The starting design was an 80-residue helical minibinder set against the ribonuclease VapC from Leucobacter.

Target sequence: MTASLLSCDTSVLVPALLPGHMQHRVCRTAIRKVSVIPGHVLLESYRVLTTLPGRDRVTPFQAAAALDALPWDVVSPRDADPRALIRELARDGRPGGPVYDAHIAASCHAVGTTLLTRDRRAVPHYELVGLSYRLVSDD

Starting binder sequence: DLDDIEEKIDELVQILSKIYDRLMQIKLSLRRRNDDEDDEGVKEVDDAMEAVEALMVLVLRFALFYLDDDEDFDEEDLLQ

Predicted complex (target, then binder):
Amino acid sequence: MTASLLSCDTSVLVPALLPGHMQHRVCRTAIRKVSVIPGHVLLESYRVLTTLPGRDRVTPFQAAAALDALPWDVVSPRDADPRALIRELARDGRPGGPVYDAHIAASCHAVGTTLLTRDRRAVPHYELVGLSYRLVSDD
Amino acid sequence: DLDDIEEKIDELVQILSKIYDRLMQIKLSLRRRNDDEDDEGVKEVDDAMEAVEALMVLVLRFALFYLDDDEDFDEEDLLQ
């Protein structure tokens, strides 16, 4: 493999699946370079798509079909039991949302993938856990 | 015209969604009867729903990965 193995988080995937999103075309272009995806990102994308307010809400059928359209291998942490991950976070005193960032990072580390992201607020968490990432929004 | 193709794809997505919803309503109606012959009907509706699911996946995959237009022109120029 001569190029980086690429993945993405929900901040890239959800806009790519929403034709009306302001960042749709940038994110659609980005996901054409993706080949693997953390399982959590698929679950979170389904939740976000099916709970959007008003007319932007995607039906469960449409959301499931859009995610099934992605020809990517699903990646997961090497240890399928997340309790070791949770214990590490607890020992570091890290509550709340960082558990999902850590799960994404563990999934990416299992195969050595670089994560495409638009979420600048997640970047400090990604750097702390040593995740290779690239910001899409500068494109 | 490429803009027409995108609009037609969106129309197709909406039509498939409506068909899927109708099939689901039919399935729920059959299950309320709790009849062994209705189990055969539920299987037929499930098969139809799976076919609609498969078609929707193909339509969306095409739109996401294979429908090229002018927004995909020259990514290299955008990065310059």
């Amino acid at each position: 493999m001569t190029a980086s193995l690429l993945s993405c988080d929900t901040s890239v995937l959800v806009p790519a699946l929403l034709p009306g999103h302001m960042q749709h075309r940038v994110c659609r272009t980005a996901i054409r370079k993706v080949s693997v995806i953390p399982g959590h990102v698929l679950l979170e994308s389904y939740r976000v798509l099916t709970t959007l307010p008003g007319r932007d809400r995607v039906t469960p059928f449409q959301a499931a079909a859009a995610l099934d359209a992605l020809p990517w291998d699903v990646v997961s942490p090497r240890d399928a039991d997340p309790r070791a991950l949770i214990r590490e976070l607890a020992r570091d005193g890290r509550p709340g949302g960082p558990v999902y960032d850590a799960h994404i990072a563990a999934s990416c580390h299992a195969v050595g993938t670089t994560l495409l992201t638009r979420d600048r607020r997640a970047v400090p968490h990604y750097e702390l856990v040593g995740l290779s990432y690239r910001l899409v929004s500068d494109d | 015209d490429l803009d027409d193709i995108e609009e037609k794809i969106d129309e197709l997505v909406q039509i498939l969604s409506k068909i899927y919803d109708r099939l689901m309503q039919i399935k729920l109606s059959l299950r309320r009867r709790n009849d062994d012959e209705d189990d055969e009907g539920v299987k037929e509706v499930d098969d139809a729903m799976e076919a609609v699911e498969a078609l929707m996946v193909l339509v969306l995959r095409f739109a996401l990965f294979y429908l090229d237009d002018d927004e995909d022109f020259d990514e290299e120029d955008l990065l310059q």

All structures and binding effects described here were computed, not measured.

The binder's second helix made most of the contacts. Its Glu53, Met56, Val57, Leu60 and Arg61 lay along the target helix bearing Phe61, Ala65, Ala66, Asp68 and Ala69, while its Leu64 and Phe65 reached a hydrophobic patch around target Leu17, Ile31 and Leu70. From the first helix, binder Ser17 hydrogen-bonded to target Gln62, and binder Tyr20 rested on target Phe61. Binder loop residues Asp68 and Asp69 paired with target Arg25, Arg28 and Arg32. Every mutation below was made in the binder, on the current lead, which was initially this design.

The first candidate combined Arg61 to Tyr, Leu64 to Lys and Glu71 to Ala, and was predicted to bind far worse. No reliable pose was obtained. Arg61 had hydrogen-bonded to the target backbone at Asp68 and Ala69, and Leu64 had touched target Leu17. Losing the guanidinium and placing a charge against a hydrophobic surface were both plausible causes.

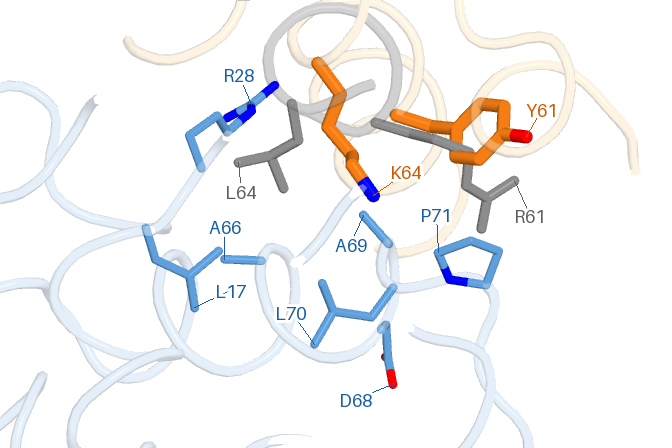
Leu64 to Lys and Arg61 to Tyr near target Leu17, Arg28, Asp68 and Ala69, with old side chains gray, new ones orange and target residues blue. Dashes in these pictures mark polar contacts in a single prediction; the text follows the consensus of the predictions, so the two can differ.

Ser17 to Gln, Val57 to Ile and Leu60 to Tyr were together expected to enhance affinity. The longer Gln17 kept the hydrogen bond to target Gln62, added one to Thr59 and lay against Phe61. Ile57 retained valine's partners, and Tyr60 extended from target Ala65 and Ala66 to Gln62. Binder Asp3 gained a salt bridge to target Arg25, although binder Arg61 and Phe65 shed some contacts. Fuller coverage of the target helix probably helped, but no mutation could be credited alone. This candidate became the current lead.

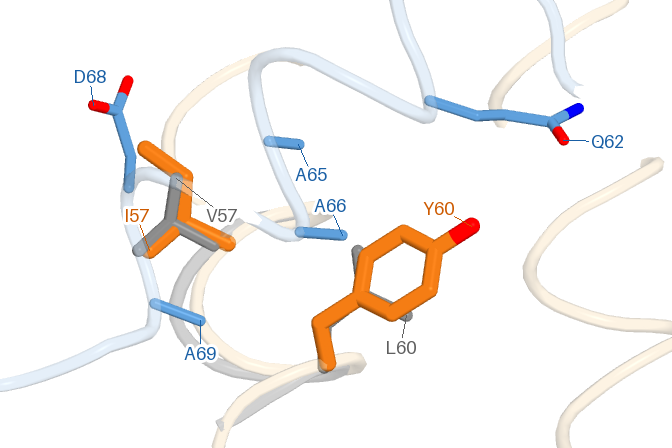
Leu60 to Tyr and Val57 to Ile beside target Gln62, Ala65, Ala66, Asp68 and Ala69.

With Glu53 to Pro, Glu75 to Asp and Leu79 to Tyr, computed binding went down. In the third helix, Asp75 formed a salt bridge with target Lys33, and Tyr79 added target Leu116 to its contact with Arg134. Pro53 still touched target Phe61, but proline may have strained the second helix enough to outweigh those additions.

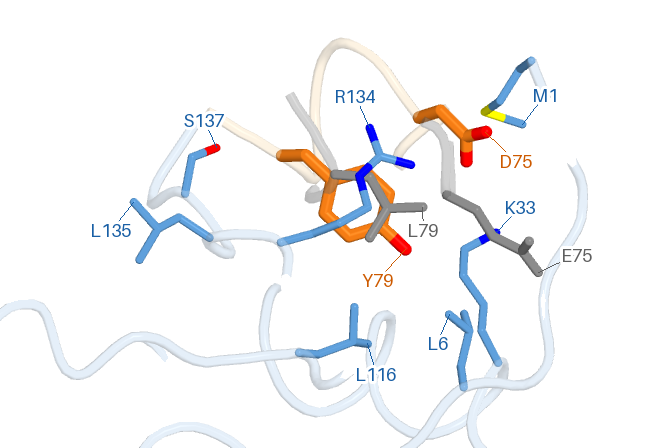
Leu79 to Tyr and Glu75 to Asp near target Lys33, Leu116 and Arg134, with the old binder overlaid on the new pose.

A candidate carrying Leu2 to Phe, Tyr20 to Trp and Ala63 to Ser was about level by the score and was not kept. Trp20 covered target Phe61 as tyrosine had, suggesting that either aromatic ring could serve. Phe2 lost leucine's contact with target Arg25, as did binder Glu6, and position 63 stayed marginal.

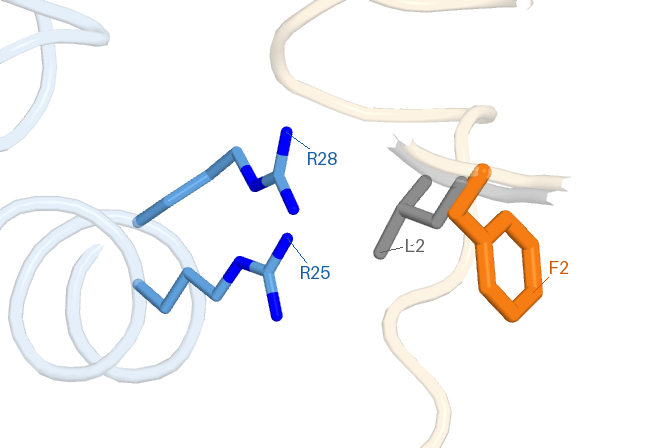
Leu2 to Phe near target Arg25 and Arg28.

Tyr60 to Val with Arg61 to Trp was far inferior by the score, and the binder could not be placed with confidence. Valine was probably too short to replace the ring over target Gln62, Ala65 and Ala66, and tryptophan may have been unable to reproduce arginine's bond to the backbone of target Ala69.

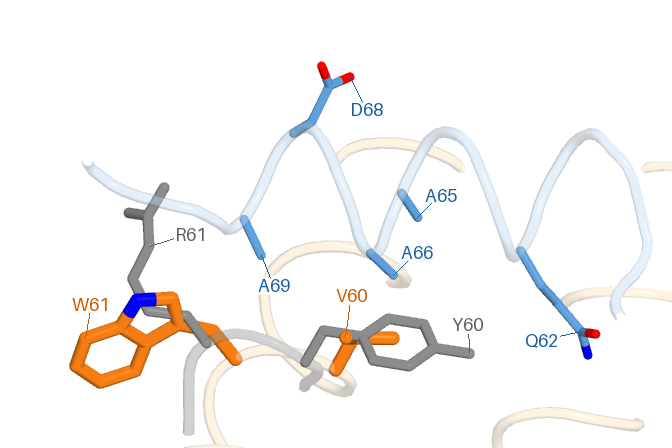
Tyr60 to Val and Arg61 to Trp beside target Gln62, Ala65, Ala66 and Ala69.

The combination of Asp3 to Lys, Glu53 to Asp and Leu64 to Met was expected to reduce affinity. Charge reversal at position 3 removed a salt bridge to target Arg25, binder Glu6 lost its own, and Asp53 sat near the like-charged target Asp68. Met64 kept target Leu17 and reached Ala69 and Leu70, but lost the backbone hydrogen bond to Arg32. Poorer charge matching was a likely contributor.

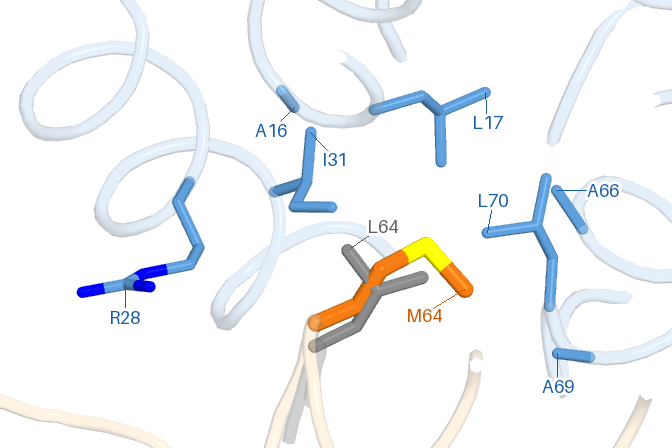
Leu64 to Met among target Leu17, Ile31, Ala69 and Leu70.

Glu53 to Ser and Leu78 to Glu left computed binding essentially unchanged, and the current lead stood. Ser53 only grazed target Phe61, and Glu78 gave up leucine's contacts with target Ala30 and Lys33. Neither interaction appeared essential.

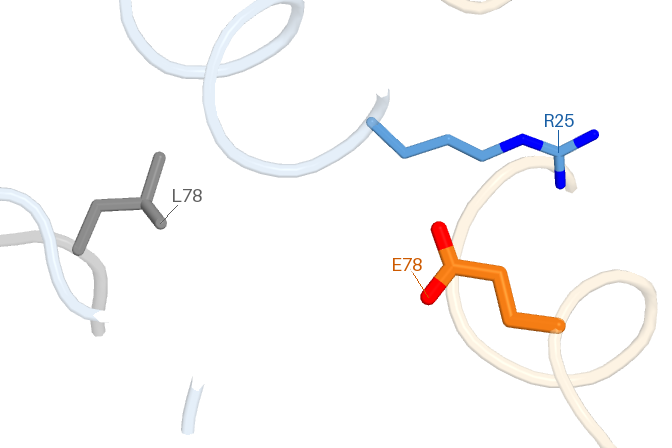
Leu78 to Glu with target Arg25, the old binder overlaid on the new pose.

The candidate with Asp10 to Ala and Glu37 to Asp was predicted to bind better. Neither position touched the target consistently before or after, so contacts did not explain the gain, though alanine may have stabilized the first helix. Both mutations were carried forward in the current lead.

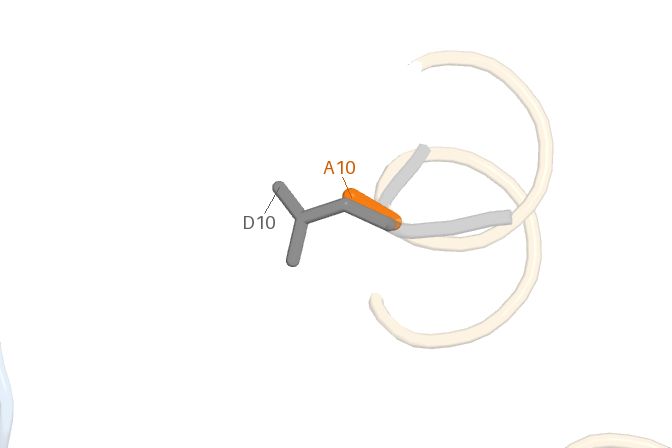
Asp10 to Ala, with no target residue close enough to be drawn.

Met24 to Gln, Leu28 to Arg and Glu53 to Ser were predicted to make little difference and were not retained. Positions 24 and 28 had no stable contact with the target, and Ser53 again loosened the contact with target Phe61 at no evident cost.

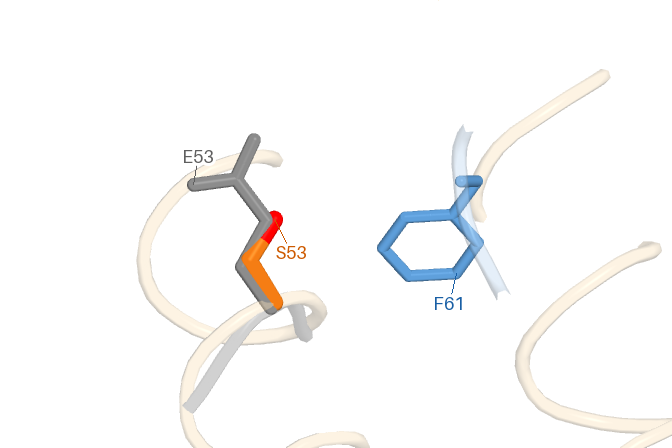
Glu53 to Ser beside target Phe61.

Computed binding fell with Asp21 to Glu, Asp46 to Ser and Leu78 to Glu. None of these positions held a persistent target contact in either design, which left the decline unexplained.

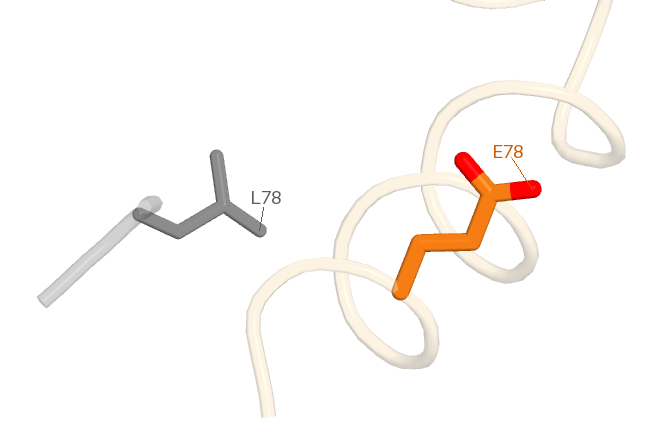
Leu78 to Glu, with the old binder overlaid on the new pose and no target residue near enough to show.

Glu6 to Arg, Arg61 to Leu and Ala63 to Asp were expected to reduce affinity sharply, and gave no dependable pose. Glu6 had bridged target Arg25 and Arg28, where an arginine would presumably be repelled. The Leu61 side chain could not hydrogen-bond to target Ala69, while Asp63 introduced a charge at the interface margin.

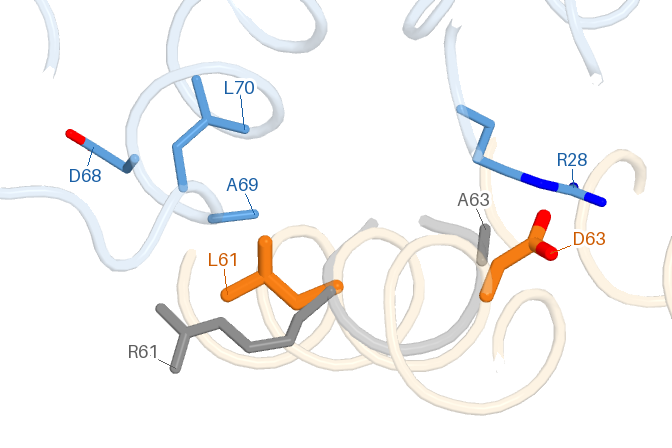
Arg61 to Leu and Ala63 to Asp near target Arg28, Asp68 and Ala69, with the variant overlaid on the earlier pose.

The pairing of Tyr20 to Glu and Ile57 to Phe was predicted to bind much worse, with the binder's placement uncertain. A carboxylate was probably a poor substitute for the ring on target Phe61. Phenylalanine may also have been too bulky where isoleucine had fitted against target Ala65, Asp68 and Ala69.

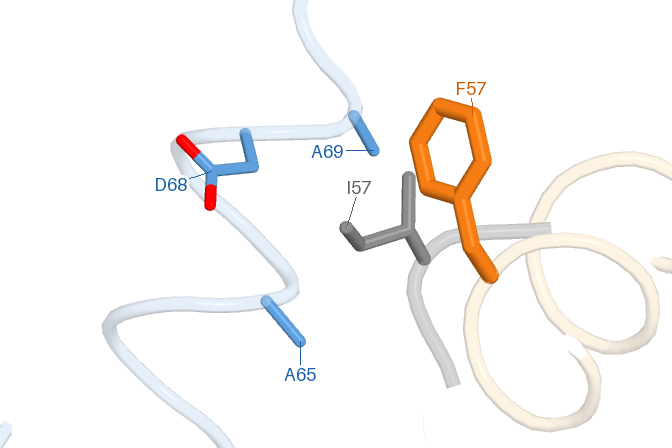
Ile57 to Phe beside target Ala65, Asp68 and Ala69, with the variant overlaid on the earlier pose.

A candidate with Asp3 to Glu, Leu16 to Gln and Ile57 to Val was inferior by the score. Glu3 lost the salt bridge to target Arg25 despite keeping its charge, so geometry seemed to matter too. Gln16 remained peripheral, and Val57 met the same target residues as isoleucine with one methyl group fewer.

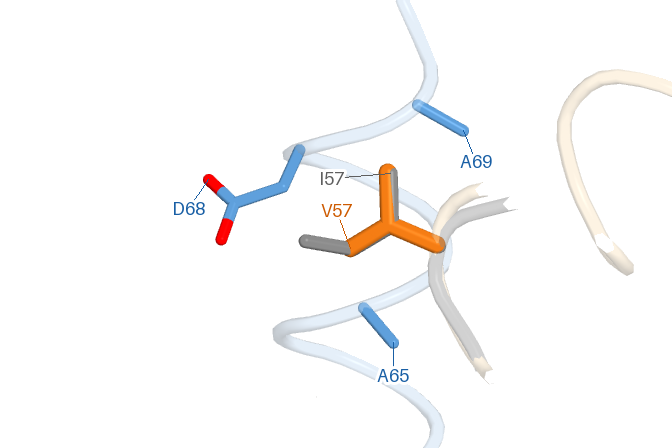
Ile57 to Val against target Ala65, Asp68 and Ala69.

After Gln17 to Phe, Arg61 to Leu and Asp68 to Trp, computed binding dropped steeply and no trustworthy pose emerged. The replaced side chains had hydrogen-bonded to target Thr59, Gln62 and Ala69 and paired with target Arg28. Their hydrophobic replacements probably left those polar partners unsatisfied.

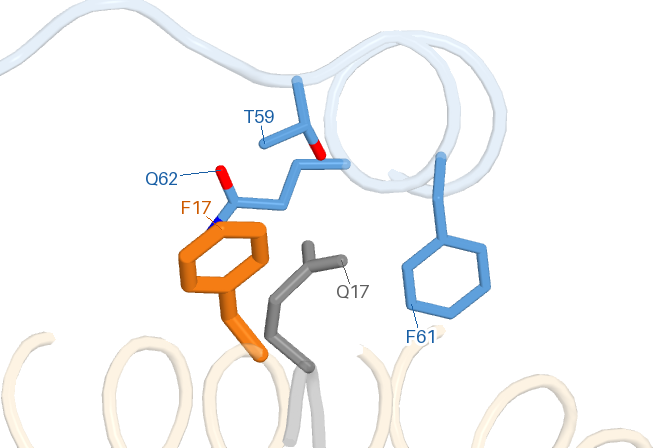
Gln17 to Phe near target Thr59, Phe61 and Gln62.

Leu2 to Trp, Tyr20 to Ile and Tyr60 to Ile produced a candidate far inferior by the score. Trp2 made no lasting contact, Ile20 still touched target Phe61, and Ile60 exchanged target Gln62 for Ala69. Binder Val52 and Met56 left target Phe61, and binder Gln17 lost its bond to target Gln62. New contacts from binder Glu6, Gln14 and Met49 did not compensate, suggesting that one or both tyrosines had helped seat the helices.

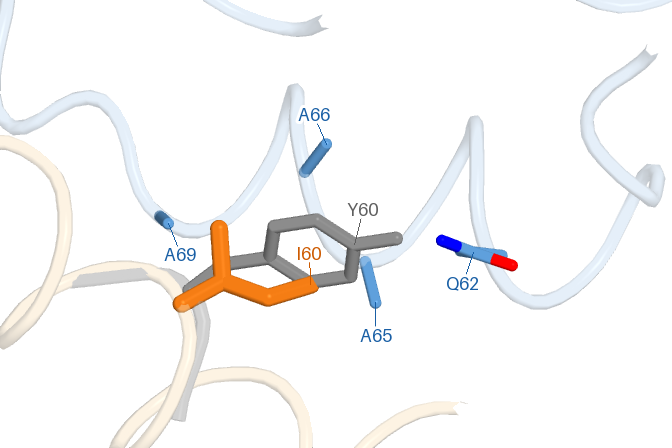
Tyr60 to Ile beside target Gln62, Ala65, Ala66 and Ala69.

Glu53 to Ser with Leu67 to Ile was expected to leave affinity about the same and was not adopted. Ile67, in a loop, gained a backbone hydrogen bond to target Arg32, while Ser53 once more made only glancing contact with target Phe61.

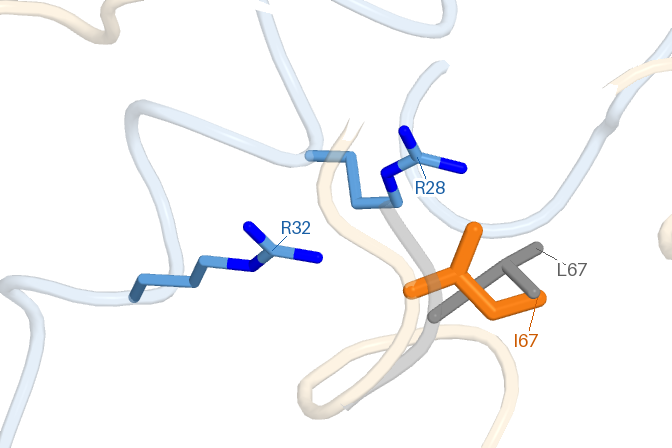
Leu67 to Ile near target Arg28 and Arg32.

The candidate bearing Leu2 to Ser, Arg61 to Glu and Asp72 to Gln was predicted to bind worse. Glu61 lost the bond to target Ala69 and scarcely reached it, consistent with a carboxylate's inability to donate to a backbone carbonyl. Positions 2 and 72 had offered little or no contact.

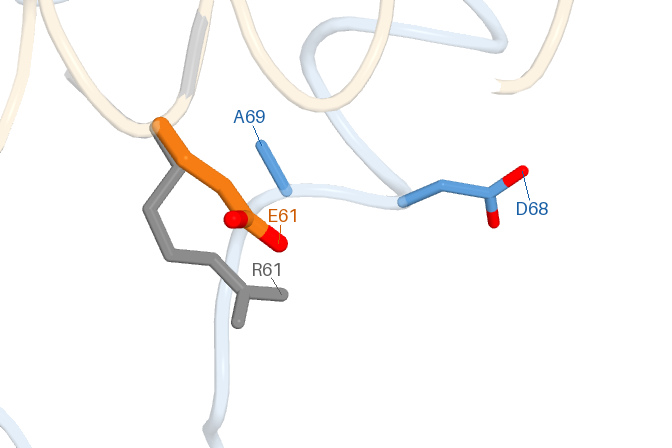
Arg61 to Glu beside target Asp68 and Ala69.

Leu2 to Arg, Glu6 to Ser and Asp72 to Tyr lowered computed binding. Ser6 gave up the salt bridges to target Arg25 and Arg28, and neither Arg2 nor Tyr72 found a partner. A new backbone hydrogen bond from binder Ala63 to target Arg28 apparently did not offset the loss.

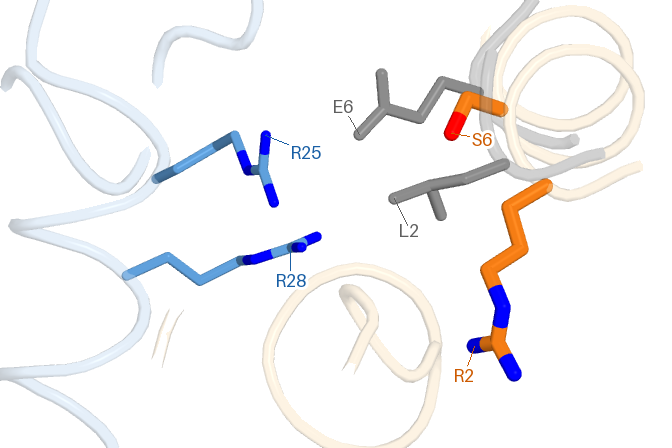
Glu6 to Ser and Leu2 to Arg near target Arg25 and Arg28.

The best design overall carried Asp10 to Ala, Ser17 to Gln, Glu37 to Asp, Val57 to Ile and Leu60 to Tyr. It had a confidently modelled interface and was predicted to bind far better than the starting design.

Final binder sequence: DLDDIEEKIAELVQILQKIYDRLMQIKLSLRRRNDDDDDEGVKEVDDAMEAVEALMILVYRFALFYLDDDEDFDEEDLLQ

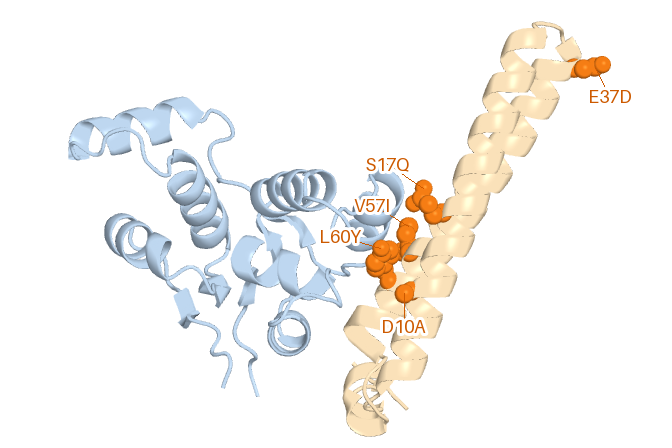
The final complex, with the target pale blue, the binder pale orange and side chains that differ from the start as orange spheres.

Although no mutation was tested alone, the predictions favored close coverage of the target helix from Phe61 to Ala69. In the binder, this meant an aromatic ring at 20, methionine at 56, a medium branched side chain at 57 and tyrosine at 60, with hydrophobic Leu64 and Phe65 on the neighboring patch. They also favored binder Gln17 bonding to target Thr59 and Gln62, and binder Arg61 bonding to the backbone of target Ala69; every candidate that replaced this arginine was predicted to bind worse. Acidic binder residues at 3, 6 and 68 suited target Arg25 and Arg28, whereas binder position 53 tolerated serine. The predictions argued against positive charge facing those arginines or the hydrophobic patch, proline within the second helix, a bulky ring at 57, smaller aliphatic residues at 60, and hydrophobic replacements for the polar anchors.